# Shaping a helical minibinder against hydroxyisourate hydrolase

The surface covered by the binder lies on hydroxyisourate hydrolase from Pseudomonadota. It is built from strands and their neighboring loops, and it mixes exposed hydrophobic side chains with serines, histidines and arginines. The binder is a 68-residue helical miniprotein. All structures and outcomes here are computed rather than measured, so any statement about binding is a prediction drawn from a modeled interface.

Target sequence: MATISSHILDSVRGNHAQGIRVDCFRKENADAGAVAPIFSVFADASGRISETVEFDPESDQQFELVFYVAEYFAAFADNVETLQIMPEIVVRVALPEPDTRYHLPLVLSPHSYTLWWSGVPSI

Starting binder: MTKDEIIDVVIARKLARIYVRLAAAAANGSKEAREQVLAEARAIPEKYKDRPKPNRIFDLLMEEFEAQ

In silico complex, binder last:
């Protein structure tokens, strides 16, 4: 089992990106079509997700995280007429070790994002 | 660039500077340098509390900085 976590911040509003949807897919299933995500969650009130994924020793442990940026910004009453050419952010990750937390903070706006891997607390 | 785009660049620049300085403090084994960087990061929102909210991001990110 491995843990994928994030802390997502909205630079436009200067707050946590509460309610942004995040999906996770195994890479080998990303092009198969009609495959459900491993998880589909909304960031909590502090802009956080933390989800466990199964560690399959016969797989390359590659996943895609999808952050639905346009969906998030569209929910606000004052969001009008912003050209959005990045409707989602897709991050492919390789998670080689089980029992490990992979933390990926994200600061985002309609115009840009900054994502990084900020180290993994040991279990 | 629009005002929002300029603010995004400022956020990205300050964020990168904080992490570079935290890495340097770790490389030198300097707890004093680390605490100085954290103190400066913590002061960013206070310095601009009468200004537009984008600098609040650094207050919300303090947990990430402290985990480095």
């Amino acid at each position: 089992m491995a843990t994928i976590s994030s802390h997502i911040l909205d630079s436009v509003r200067g707050n946590h990106a509460q309610g942004i949807r995040v999906d996770c897919f195994r890479k080998e299933n990303a092009d198969a079509g009609a495959v459900a995500p491993i998880f589909s969650v909304f960031a909590d009130a502090s802009g956080r997700i933390s989800e466990t994924v199964e560690f399959d020793p016969e797989s390359d442990q590659q996943f895609e995280l999808v952050f639905y940026v346009a969906e998030y910004f569209a929910a606000f009453a004052d969001n009008v007429e912003t050209l959005q050419i990045m409707p989602e952010i897709v991050v492919r990750v390789a998670l080689p070790e089980p029992d490990t937390r992979y933390h990926l903070p994200l600061v985002l706006s309609p115009h840009s994002y900054t994502l990084w891997w900020s180290g993994v607390p040991s279990i | 660039m629009t005002k929002d785009e300029i603010i995004d660049v400022v956020i990205a620049r300050k964020l990168a500077r904080i992490y570079v300085r935290l890495a340097a403090a770790a490389a030198n084994g300097s707890k004093e340098a680390r605490e100085q960087v954290l103190a400066e990061a913590r002061a960013i929102p206070e310095k601009y509390k009468d200004r537009p909210k984008p600098n609040r991001i650094f207050d919300l990110l303090m947990e990430e900085f402290e985990a480095q």

At the start, binder helix 1 meets target S11, S109, H111 and W116, among others, while helix 3 runs across target L9 toward H7, R48 and H103. Every mutation is in the binder. Each mutant is made from, and compared with, the current lead, meaning the best design so far.

## 1. R56→D and E63→H

This pair gives a predicted loss, and the starting design stays the current lead. In helix 3, R56 lies against target G14 and E63 forms a salt bridge with target R48. The mutations reverse one charge and remove the other. Either could hurt, but the mutant cannot be placed reliably, so its contacts are unknown.

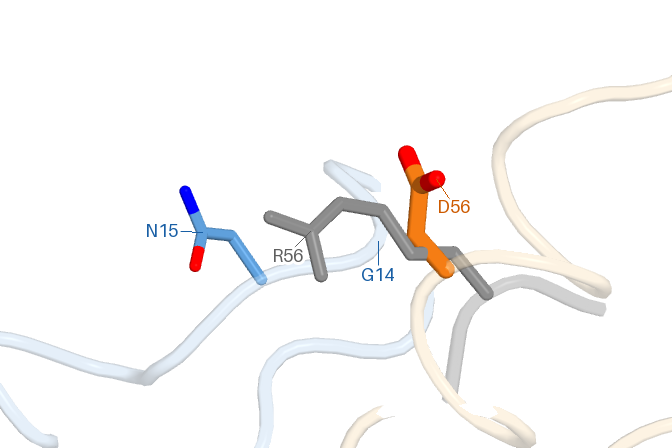
R56→D near target G14 and N15, with the old side chain gray, the new one orange and target residues blue. Only one of the repeated predictions is pictured each time, with dashes for its possible hydrogen bonds; the discussion ignores those that don't recur across predictions.

## 2. E5→D, R56→D and E64→D

Three new aspartates bring a predicted loss. E5 in helix 1 rests on target H111, and R56 on target G14. E64 in helix 3 hydrogen-bonds to target H7 and H103 and pairs with target R48. With no dependable model of this complex, we cannot separate shortening the glutamates from reversing the charge at 56.

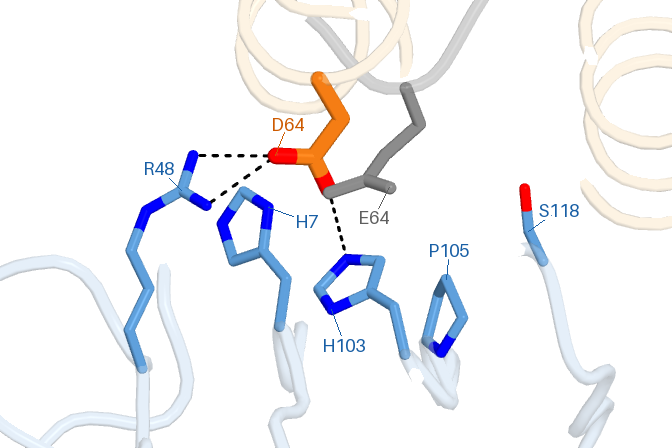
E64→D with target H7, R48, H103, P105 and S118.

## 3. A67→S

A predicted loss follows this small substitution. A67, at the end of helix 3, has no lasting contact with the target, and the mutant's placement is uncertain. Serine favors a helix less than alanine does, which may matter, but the contacts offer no explanation.

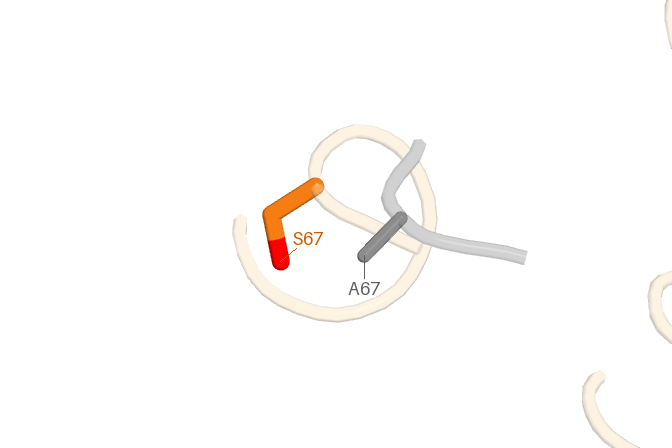
A67→S, with no target residue near enough to draw.

## 4. E5→Q, I11→Q and E64→I

Here the predicted loss is large. In helix 1, E5 loses its charge beside target H111, and I11, which only grazes target S11 and V107, becomes polar. Isoleucine at 64 cannot reproduce the hydrogen bonds to the target histidines or the salt bridge to target R48. That is a plausible cost, though it is not isolated and no reliable complex emerges.

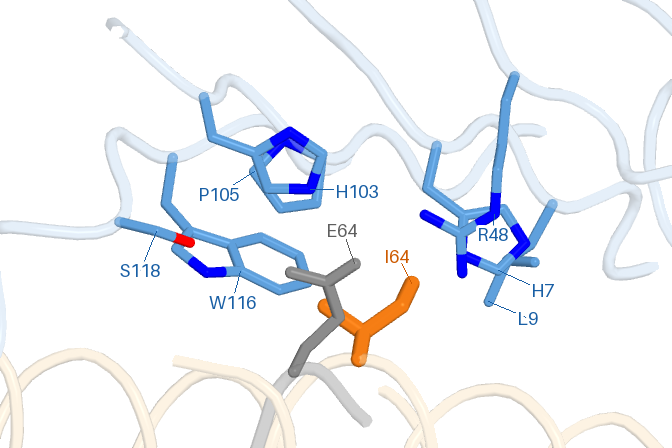
E64→I among target H7, L9, R48, H103 and W116.

## 5. Y19→A, K53→D and E63→W

The outcome is a large predicted loss. Y19 in helix 1 both leans on target W116 and hydrogen-bonds to it, and alanine removes its ring. K53 in helix 3, which lies along target V12 and R13, becomes short and acidic, while tryptophan at 63 cannot form the salt bridge to target R48. The mutant's position is too uncertain to apportion blame.

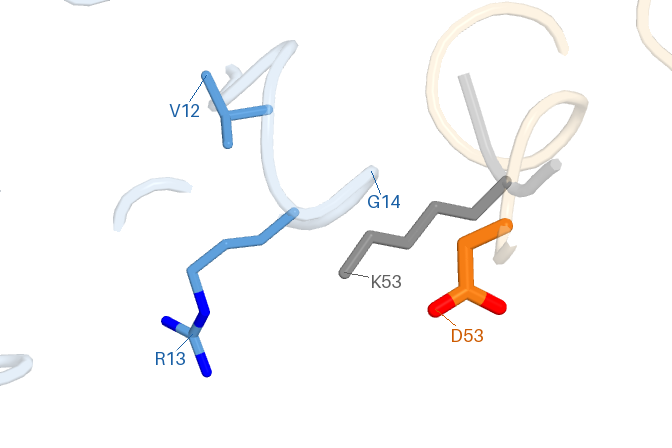
K53→D beside target V12, R13 and G14.

## 6. R13→M, V20→A and A23→T

These helix 1 mutations produce a large predicted gain, and the mutant becomes the current lead. None of the old residues holds a steady contact with the target. Now M13 nestles against target V107, L108, Y113 and T114, A20 sits on target W116, and T23 brushes target W116 and S118.

The binder also shifts. Its V9 meets target S11 and V12, and its M1 reaches target H111, while E5 leaves that histidine and D8 gives up hydrogen bonds to target S11 and S109. A flexible, uncharged methionine probably suits this partly hydrophobic strand, and a small alanine may let the helix approach the tryptophan. The credit belongs to the set as a whole.

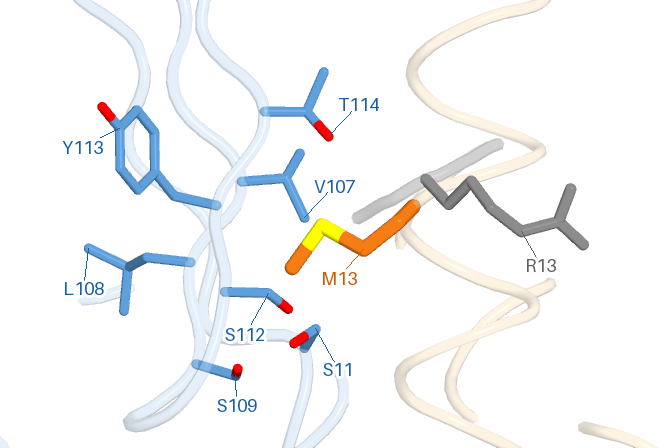
R13→M near target V107, L108, Y113 and T114, with the old binder laid onto the new pose.

## 7. E64→D

On its own, this mutation yields a predicted gain and is carried forward. The aspartate keeps the hydrogen bond to target H7 and the salt bridge to target R48, but no longer engages target H103. Since contacts are lost, they do not readily explain the gain; perhaps the shorter side chain holds its charge in place with less freedom to sacrifice. Mutant 2 contained the same mutation, but with different companions and an earlier helix 1.

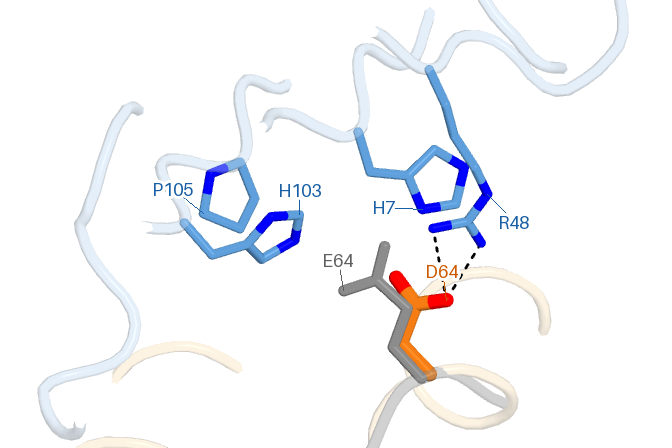
E64→D facing target H7, R48, H103 and P105.

## 8. A27→Q

Predicted binding is essentially unchanged, so the current lead keeps its alanine. A27, far along helix 1, skims target G119, whereas the longer glutamine reaches target V120. Touching this peripheral stretch evidently adds little here.

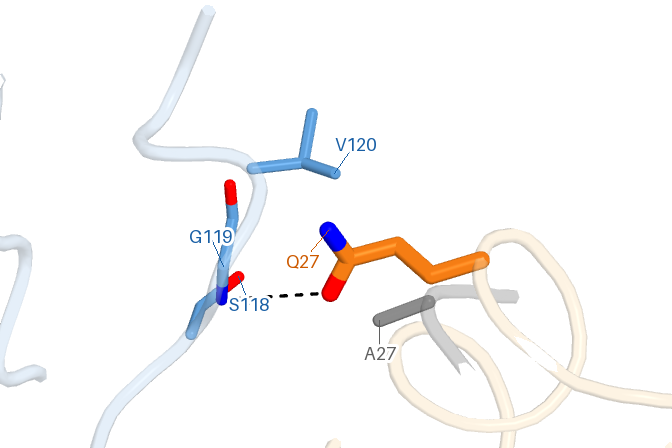
A27→Q beside target S118, G119 and V120.

## 9. A12→L, L60→V and D64→E

This combination suffers a large predicted loss. A12 in helix 1 lies just within reach of target S11, where leucine may be too bulky. L60 in helix 3 covers target L9, N15 and H16, and valine is shorter and less suited to a helix. D64→E undoes the preceding gain. All are possible causes, and the complex is too poorly defined to distinguish them.

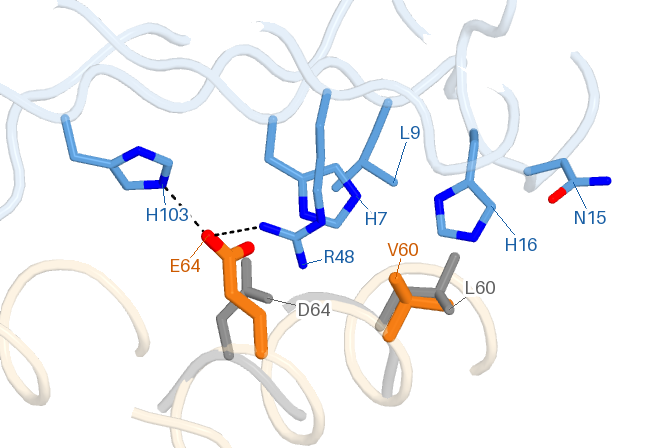
D64→E and L60→V with target H7, L9, N15, H16, R48 and H103.

## 10. Y19→F and A27→Q

Together these give a predicted gain, and both enter the current lead. By this stage Y19 lies against target W116 without a hydrogen bond, and phenylalanine preserves that contact while shedding the hydroxyl. Q27 now rests on target S118 and hydrogen-bonds to the backbone of target G119.

Elsewhere in the binder, T23 gains a hydrogen bond to target W116 and R56 meets target G14, while I57 lets go of target S11 and N15. Because A27→Q alone is neutral, the gain seems to need F19, either by itself or in concert with Q27.

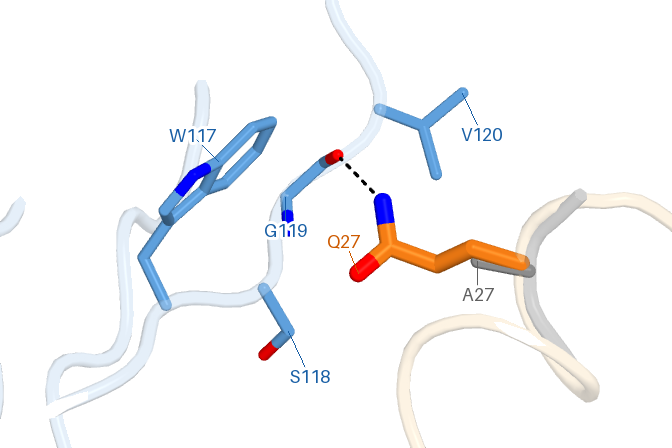
A27→Q along target W117, S118, G119 and V120.

## 11. R17→N, L61→A and D64→E

A large predicted loss results. L61 in helix 3 bridges target L9 and W116, but alanine only just reaches L9. Position 17 in helix 1 loses a faint contact with target T114, and binder Q68 leaves target H103. E64 keeps the aspartate's polar partners, although mutant 7 favors the shorter acid. Uncovering the hydrophobic patch beneath 61 is a likely contributor.

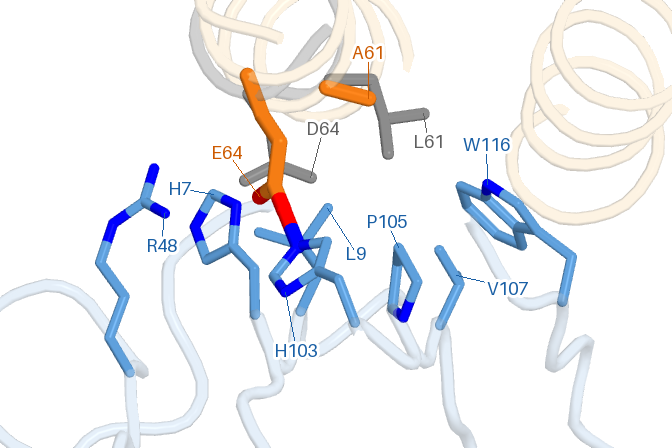
D64→E and L61→A near target H7, L9, R48, H103 and W116.

## 12. E5→Q and R34→M

There is neither a predicted gain nor a loss, and the pair is not kept. Q5 touches target V12 just as E5 does, and position 34 in helix 2 stays off the interface. Binder E63 gains a salt bridge to target R48, while T23 releases target W116 and Q27 slips off target S118. These contacts apparently can be traded at little net cost.

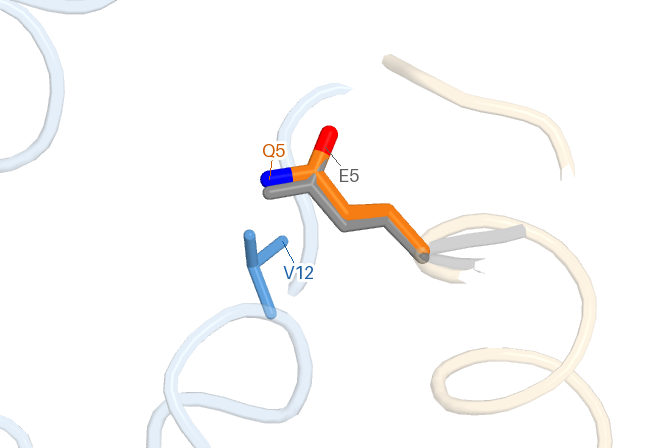
E5→Q beside target V12.

## 13. Q27→V, K53→E and Q68→L

This trio incurs a large predicted loss. Valine at 27 loses target S118, and its side chain cannot hydrogen-bond to the backbone of target G119. At the binder's tail, L68 trades target H103 for glancing contacts with target R101 and S118, and binder T23 again leaves target W116. E53 still lies on target R13 and G14, with no salt bridge despite its new charge. Losing the polar side chains at 27 and 68 may matter, but neither change is isolated.

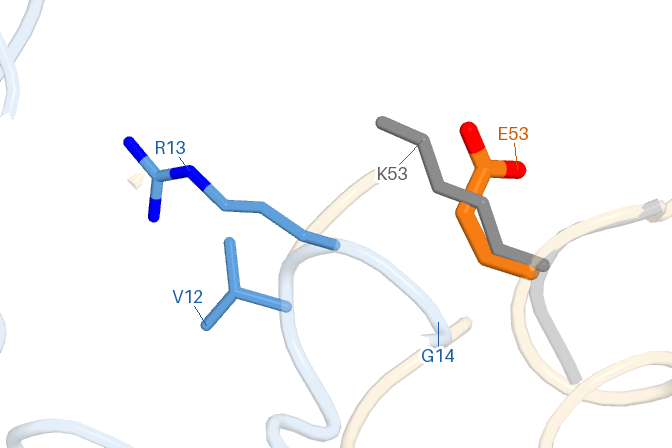
K53→E next to target V12, R13 and G14.

## 14. L60→V and L61→F

Both residues stay hydrophobic, yet the predicted loss is large. V60 retains target L9 and H16 but loses N15. F61 retains target L9 and W116 and adds V107. In helix 1, T23 and Q27 lose their hydrogen bonds to target W116 and G119. The valine may underfill its site, or the ring may displace the neighboring helix; shape appears to count as well as hydrophobicity.

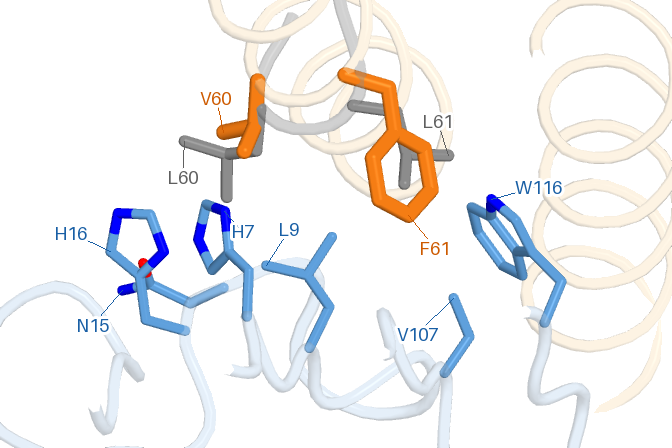
L60→V and L61→F over target L9, N15, H16, V107 and W116.

## 15. L38→M

The prediction holds level, and the current lead stands. Neither residue at this helix 2 position keeps contact with the target, consistent with a conservative swap away from the interface.

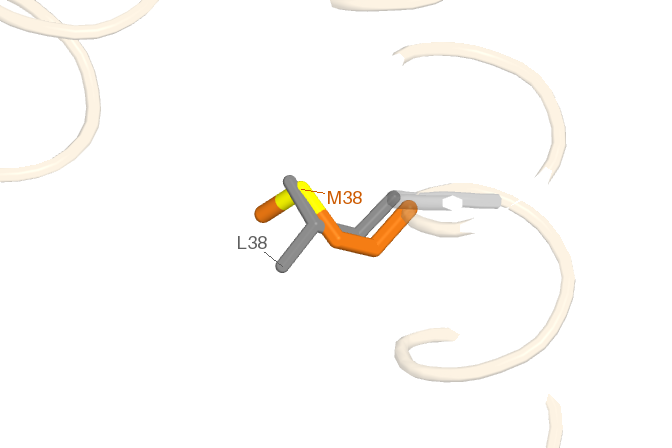
L38→M, with no target residue within drawing range.

## 16. A12→R, M13→I and A16→L

These helix 1 substitutions end in a large predicted loss. Where A12 simply rests on target S11, arginine hydrogen-bonds to target S11, S109, T114 and the backbone of V107. However, I13 loses methionine's hold on target V107, L108, S109 and Y113, and L16 keeps target T114 and W116 but loses V107. The binder shifts, and its V9 leaves target S11, V12 and S109. Bulkier residues at 12 and 16 may push the helix out of its close fit, and the new hydrogen bonds do not compensate.

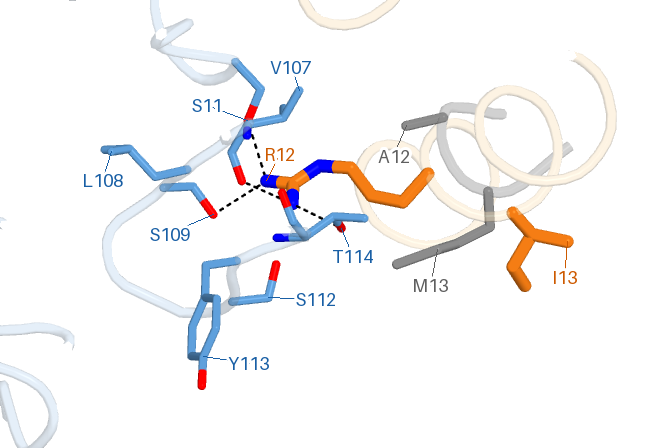
A12→R and M13→I near target S11, V107, S109, Y113 and T114, with the old binder laid onto the new pose.

## What this surface asks of a binder

The best design overall is mutant 10, a large predicted gain over the start with a confidently modeled interface. It carries R13→M, Y19→F, V20→A, A23→T, A27→Q and E64→D.

Final binder: MTKDEIIDVVIAMKLARIFARLTAAAQNGSKEAREQVLAEARAIPEKYKDRPKPNRIFDLLMEDFEAQ

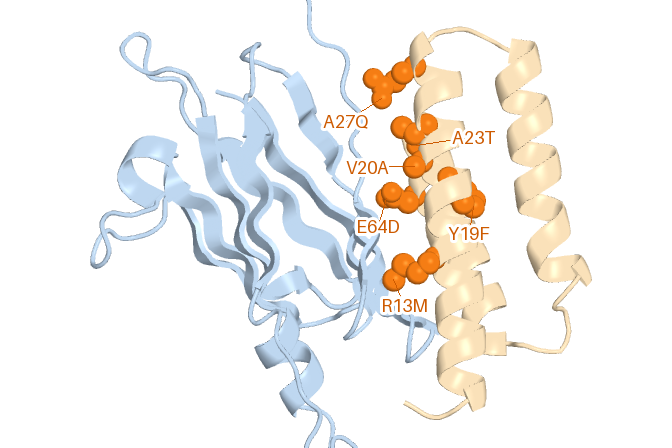
The final complex, with the target pale blue, the binder pale orange and side chains that differ from the start as orange spheres.

On helix 1, the predictions favor methionine at 13 against target V107, L108 and Y113, with small residues at 12, 16 and 20. Target W116 is best surrounded by binder A16, F19, A20 and T23, with Q27 reaching the loop beyond.

On helix 3, they favor leucines at 60 and 61 which, with I57, cover target L9, and a short acid at 64 facing target H7, R48 and H103. Binder positions 5, 34 and 38 tolerate some substitutions.

The changes to avoid, inferred mostly from combined mutations, are crowding the close face of helix 1, resizing the two leucines, placing acids at 53 or 56, and removing the charge at 64. In these predictions, extra hydrogen bonds do not make up for lost hydrophobic fit.